# Mutating a minibinder against a histidine phosphatase family protein

The target is a histidine phosphatase family protein from unclassified Candidatus Hydrogenedentes.

Target sequence: MAVRVIYLVRHGQHDQDNPTGSELGGGLTPLGVKQAELTAKMISKKPISSIHSSSLNRADETARIIAREVPGISVQQTDLLWECIPAMTSKLQIEMPNYTTLQVSQDKQRADVAFRKYFKVAKRTDRHDVIVCHGNLIRYFVTVVLKAEASSWVRMDICNCGITQVLIQSEGDMAVLCHNDWSHLPKELRTSTLRPS

Starting binder: MSAREVVNKLYKALIEYIEKRDEESRKKAKKQLRKLKEKGIVKNKKLEKLYNEIMDALNKGENVEEVASALAAYLVDILGIGI

Co-folded model of the target and the binder:
């Protein structure tokens, strides 16, 4: 019976200033590159079947660094894996009052399409799929796997290049094997959403 | 003032204008929109287009809700603001 393991990787630290002005956002900082390189070494120890990435520059750059260590596997980009706000909280509503209910609904719909595309049973052989994307989206995917309230995504930390593993069994049952594993990063290279450095 | 603080103040001013549609709220929204450009956040053609659309709508006293939401969504995607 074939299983699928999905490795959700949050992109490395990126340059929020977007100095080139690219419509796909800023790329990785030097720290972000180091984070991605260490992540690539850990990922390369697994029998990787595919690498998928958000097309935003910070995710694409992280995925390309990982792919250097996984011969024969090219990065498959998609806009489906862009960042999002898939559920609102009262705190976020105060911080982002222009992020409308319609936009949240559209973000959730796109995230759900992405979830159905990637979180499916393996057909013939075991699969190990890398998905490089963004902190909110990864945390949302975890809420879907856990059958938790969608807004619970804000209650999880997520590290740049933190790894979340999801197992999909042949009958369709899913389990989070680990969330936000950053053990491959030395302490000084760890950056996250909630935890002070 | 950080980019996040500039963006958050703009969001609040735009919501106030959407709700009130009066001259005071319009002037405040225009002021905060200009600060977005002064802070160097408007760096590409897509952001410039959104900036101009909002400014034009404000100058005409028109509804800005859809364009403001488009800007907010794009800033989340590109800058990671709102995490």
């Amino acid at each position: 019976m074939a299983v699928r393991v999905i490795y959700l990787v949050r992109h490395g630290q990126h340059d929020q200033d977007n100095p080139t002005g690219s419509e796909l956002g800023g790329g990785l900082t030097p720290l972000g590159v180091k984070q991605a390189e260490l992540t690539a070494k850990m990922i390369s120890k697994k029998p990787i079947s595919s690498i998928h990435s958000s097309s935003l520059n910070r995710a694409d750059e992280t995925a390309r660094i990982i792919a250097r260590e996984v011969p024969g596997i090219s990065v498959q980009q998609t806009d489906l894996l862009w960042e999002c706000i898939p559920a609102m909280t009262s705190k976020l509503q105060i911080e982002m009052p222009n992020y409308t209910t319609l936009q949240v609904s559209q973000d959730k719909q796109r995230a759900d399409v992405a979830f159905r595309k990637y979180f499916k049973v393996a057909k013939r052989t075991d699969r190990h799929d890398v998905i490089v994307c963004h902190g909110n989206l990864i945390r949302y995917f975890v809420t879907v796997v856990l059958k938790a309230e969608a807004s619970s995504w804000v209650r999880m930390d997520i590290c740049n290049c933190g790894i979340t593993q999801v197992l999909i069994q042949s009958e369709g049952d899913m389990a989070v094997l680990c969330h936000n594993d950053w053990s491959h990063l030395p302490k000084e290279l760890r950056t996250s959403t909630l935890r002070p450095s | 003032m950080s980019a996040r603080e500039v963006v958050n103040k703009l969001y609040k001013a735009l919501i106030e204008y959407i709700e009130k549609r009066d001259e005071e709220s319009r002037k405040k929204a225009k002021k905060q929109l200009r600060k977005l450009k002064e802070k160097g956040i408007v760096k590409n053609k897509k952001l410039e287009k959104l900036y101009n659309e909002i400014m034009d709508a404000l100058n005409k006293g028109e509804n800005v809700e859809e364009v403001a939401s488009a800007l907010a969504a794009y800033l989340v995607d590109i800058l990671g603001i709102g995490i």

However plausible they look, all structures and binding effects here are computed predictions, not measurements.

1. How is binding affected by Y74→N? Prediction: Negatively. In the starting design, our first parent, Y74 on helix 4 hydrogen-bonds to the backbone of target E23. With asparagine, the binder cannot be placed reliably on the target, perhaps because the shorter side chain falls short of that backbone. Tyrosine stays.

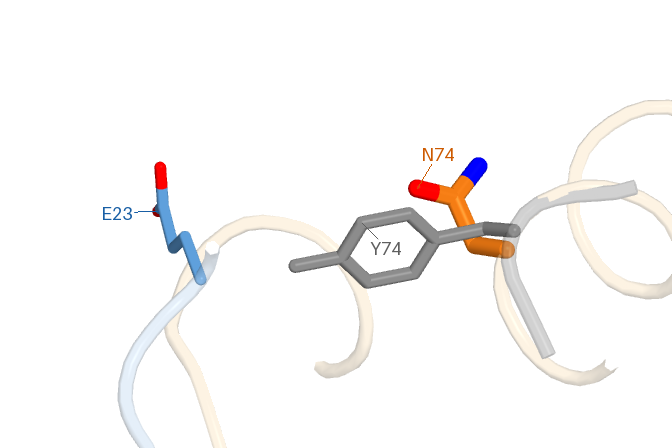
Y74→N laid onto the parent's structure near target E23, with the old side chain gray, the new one orange and the target blue. The close-ups each come from a single predicted structure, whose polar contacts are dashed; some don't hold up in repeat predictions, and the text doesn't count them.

2. Is the I83→Y design worse at binding than the parent? Prediction: No, it's better. At the binder's tail, isoleucine only grazes target E83, N136, R139 and T193. Tyrosine rests against target L92, M96 and N136, its larger ring probably covering more nonpolar surface. Helix 4 contacts also shift: binder D77 gains a hydrogen bond to target Y99 but sits near the negative target D107. This design becomes the parent.

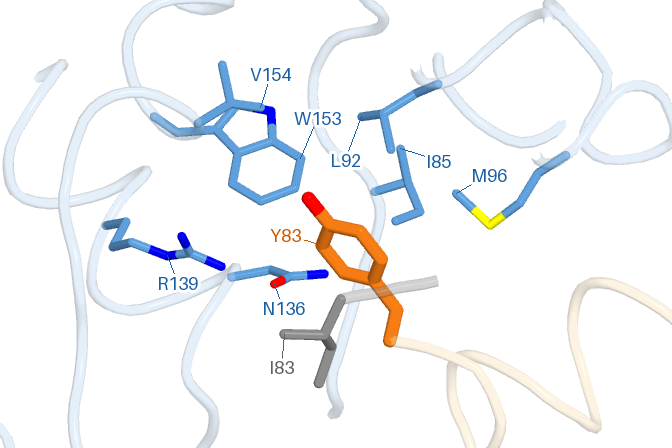
I83→Y, with target residues including L92, M96, N136 and W153.

3. Imagine the parent with only S69→F changed. How would its affinity compare? Prediction: Far lower. Serine on helix 4 hydrogen-bonds to target T100. Phenylalanine cannot make that bond, and its rigid ring may crowd the site. No dependable model of the complex emerges, and the mutation is dropped.

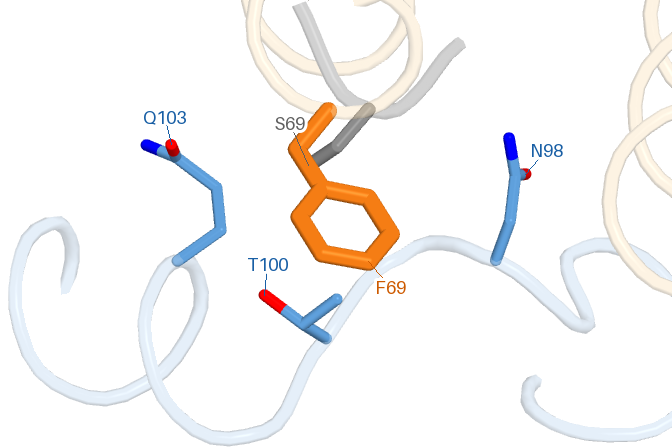
S69→F beside target N98, T100 and Q103.

4. What's the binding verdict on Y11→T? Prediction: No real change. From helix 1, threonine touches target M96, P97 and N98 just as tyrosine does, suggesting that this loop does not require an aromatic partner. Other contacts come and go, and the parent keeps Y11.

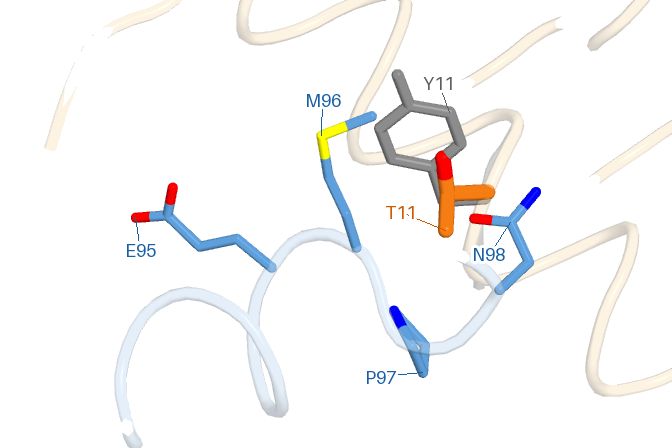
Y11→T beside target E95, M96, P97 and N98.

5. How does S69→E affect binding? Prediction: It doesn't, really. Serine's hydrogen bond to target T100 gives way to simple packing against the same residue. Glutamate's flexible stem may make up for the lost bond while holding its charge clear. Serine is retained.

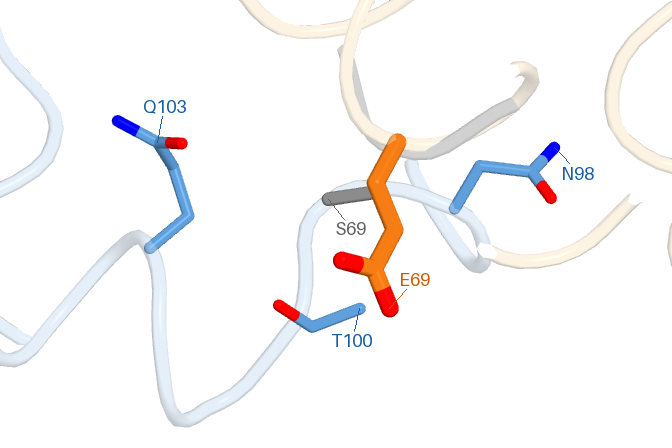
S69→E with target N98, T100 and Q103.

6. Does the S69→D design bind less well than the parent? Prediction: Yes, far less well. Where serine bonds to target T100, aspartate leaves the binder without a trustworthy placement. Since glutamate is tolerated, charge alone is an unlikely cause; the shorter aspartate may trap its charge against the target. The parent stands.

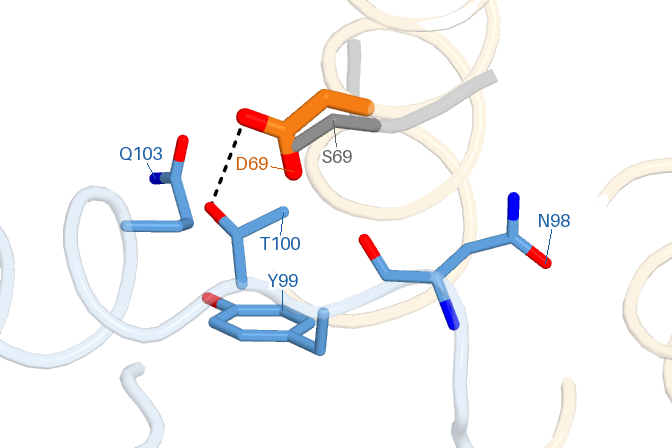
S69→D near target N98, Y99, T100 and Q103.

7. Suppose the only change is L14→Q. How would affinity compare? Prediction: Higher than the parent's. Leucine on helix 1 hardly reaches target N98, whereas glutamine's amide hydrogen-bonds to it, a plausibly better match for a polar residue. Elsewhere, the backbone of binder G80 gains a hydrogen bond to target H14. The mutation carries forward.

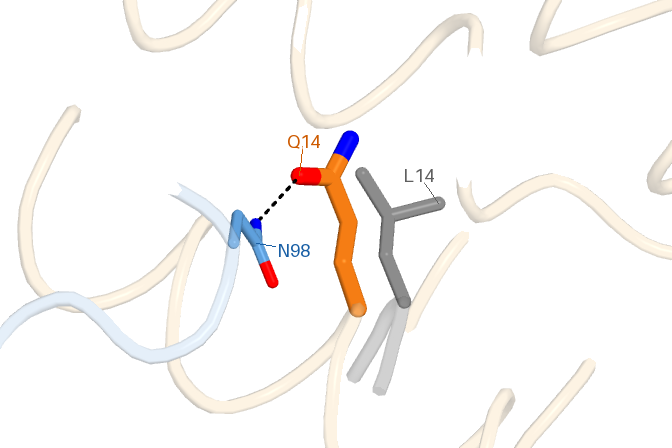
L14→Q beside target N98.

8. What's the verdict on Y83→H? Prediction: Binding is about the same. The binder's terminal tyrosine lies against target L92, M96 and W153, while histidine only skims target M96, N136, R139 and T193. The contacts don't explain why losing that packing costs so little. Tyrosine stays.

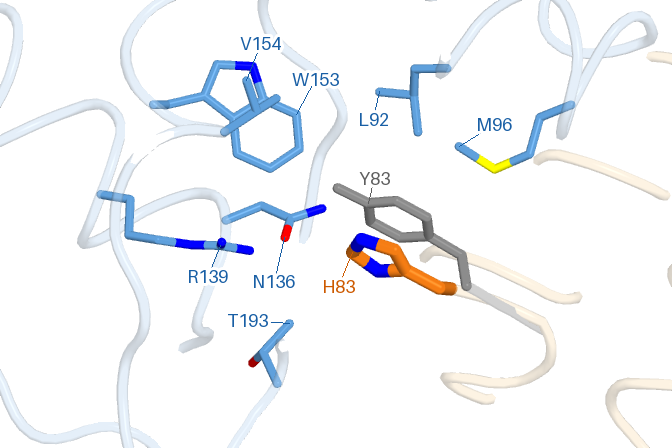
Y83→H, with target residues including L92, M96, R139 and W153.

9. How is binding affected by G80→Q? Prediction: Negatively. This glycine, in the loop after helix 4, hydrogen-bonds through its backbone to target H14 and Q16. Glutamine instead bonds to target H11 and leans on target H14, while binder D77 loses its bond to target Y99. Making room for a side chain may displace the backbone. Glycine is kept.

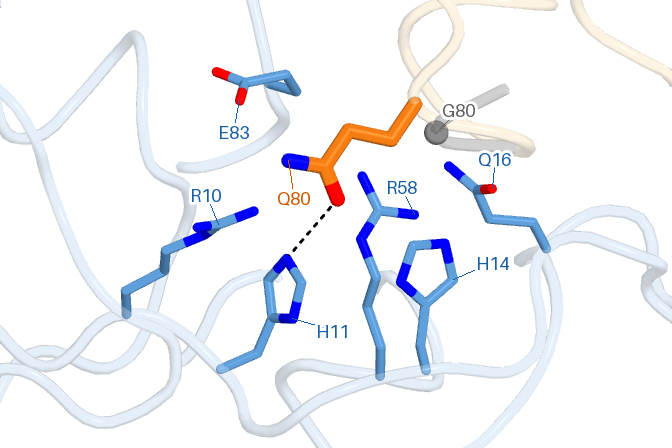
G80→Q, with target residues including H11, H14 and Q16.

10. Is the G80→P design a weaker binder than the parent? Prediction: Yes, much weaker. The parent's backbone bonds to target H14 and Q16 here, but the proline design yields no reliable bound arrangement. Proline lacks a backbone NH and restricts the chain's shape, so this loop may depend on glycine's small size and freedom. The mutation is discarded.

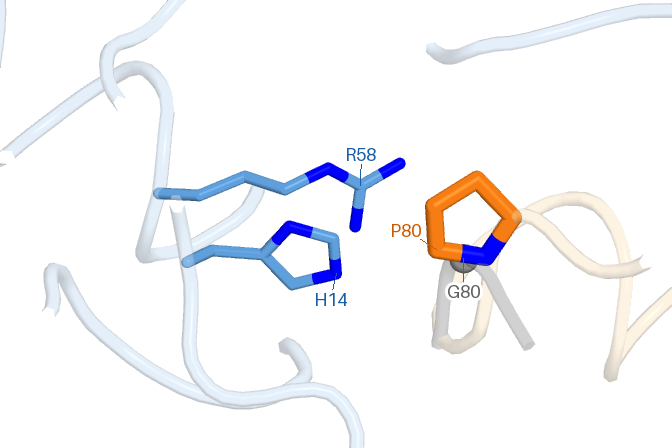
G80→P near target H14 and R58.

11. Picture a binder differing from the parent only by K46→Y. Where would its affinity fall? Prediction: Lower. On helix 3, both residues touch target E23 and hydrogen-bond to it through their backbone. Tyrosine, however, removes a positive charge near that glutamate, and binder G80 loses its bond to target H14. Either could contribute. Lysine remains.

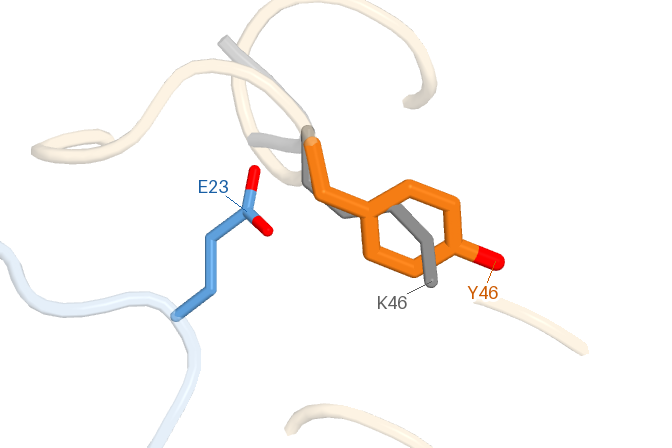
K46→Y beside target E23.

12. What's the binding verdict on N44→H? Prediction: Unfavorable, with weaker binding. This loop asparagine hydrogen-bonds to the backbone of target G21 and touches E23. Histidine lies along target G21, S22 and E23 without that bond, and binder Y74 loses its own bond to E23. Broader contact seems a poor trade for well-aligned hydrogen bonds, and asparagine stays.

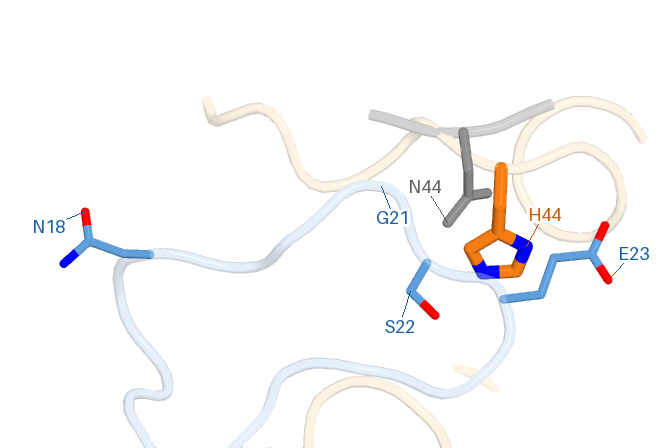
N44→H with target N18, G21, S22 and E23.

13. What does A3→L do to binding? Prediction: Very little. Alanine, early in helix 1, brushes target Q16 and D17. Leucine makes fuller contact with D17, but a greasy side chain probably gains little from a charged partner. The parent is unchanged.

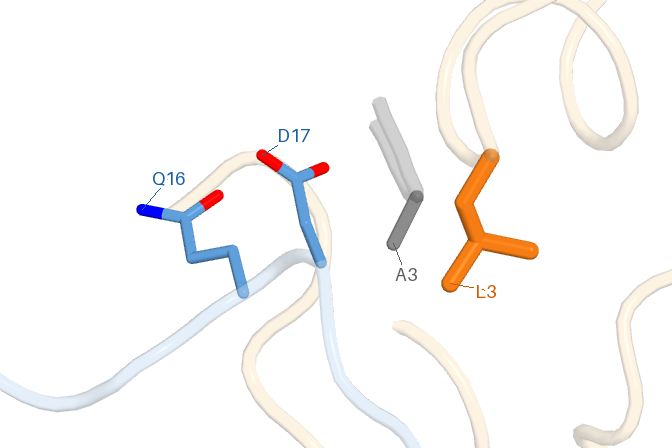
A3→L beside target Q16 and D17.

14. Is the D77→Q design worse at binding than the parent? Prediction: No, it's far better. Aspartate on helix 4 touches target E83 and hydrogen-bonds to target Y99, but sits near the like charge of target D107. Neutral glutamine keeps this position's backbone bond to target R58, nestles against target L56, W82 and E83, and swaps the Y99 bond for one to the backbone of E83. Relief from repulsion and the new bond probably both help, even as binder I78 loses some contacts. This design is the new parent.

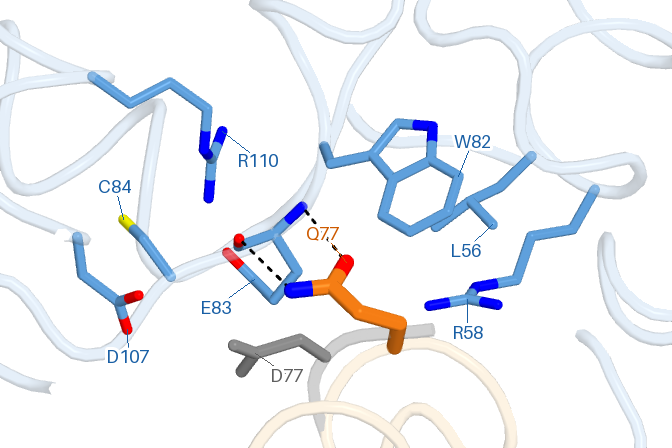
D77→Q, with target residues including L56, R58, W82, E83 and D107.

15. Imagine changing only Q14→M. How would affinity compare? Prediction: Roughly unchanged. On helix 1, glutamine's hydrogen bond to target N98 is replaced by methionine's packing against it. Given that leucine scarcely touches N98, reaching this residue may matter more than bonding to it. Glutamine is retained.

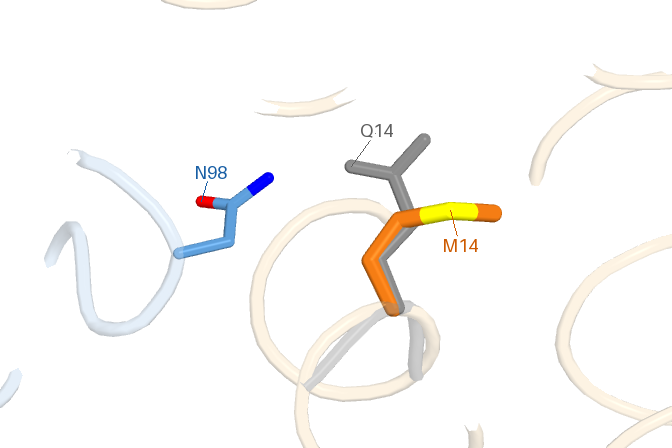
Q14→M beside target N98.

16. What's the verdict on K49→S? Prediction: No real change in binding. Neither residue keeps a consistent contact with the target from this spot on helix 3, which probably explains the indifference. Lysine stays.

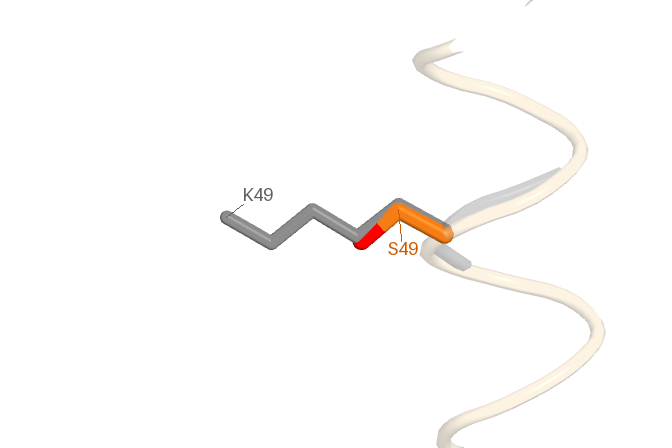
K49→S, with no target residue close enough to draw.

The best design overall combines I83→Y, L14→Q and D77→Q, and is predicted to bind far better than the starting binder.

Its sequence: MSAREVVNKLYKAQIEYIEKRDEESRKKAKKQLRKLKEKGIVKNKKLEKLYNEIMDALNKGENVEEVASALAAYLVQILGIGY

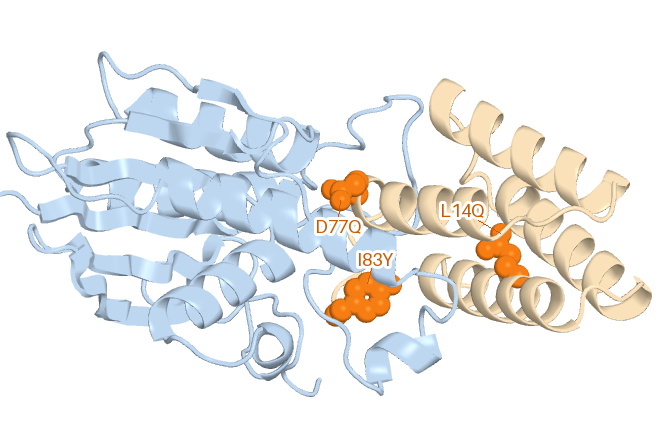
The whole final complex, with the target pale blue, the binder pale orange and side chains that differ from the start as orange spheres.

So what does this target want? The predictions favor an interface built around binder helix 4. They prefer neutral glutamine to aspartate at position 77, near target D107, and tyrosine at 74 to reach the backbone of target E23. Position 69 accepts serine or flexible glutamate against target T100. After the helix, glycine is favored at 80, where the binder's backbone meets the target, and tyrosine at 83 beside target L92, M96 and W153, though histidine does about as well.

Elsewhere on the binder, the predictions favor a long, flexible glutamine or methionine at 14 to reach target N98, with asparagine at 44 and lysine at 46 along the target's G21–E23 loop. Binder positions 3, 11 and 49 tolerate the mutations tried. The choices most worth avoiding are phenylalanine or aspartate at 69 and proline at 80. Smaller but clear predicted losses come with asparagine at 74, glutamine at 80, histidine at 44 and tyrosine at 46.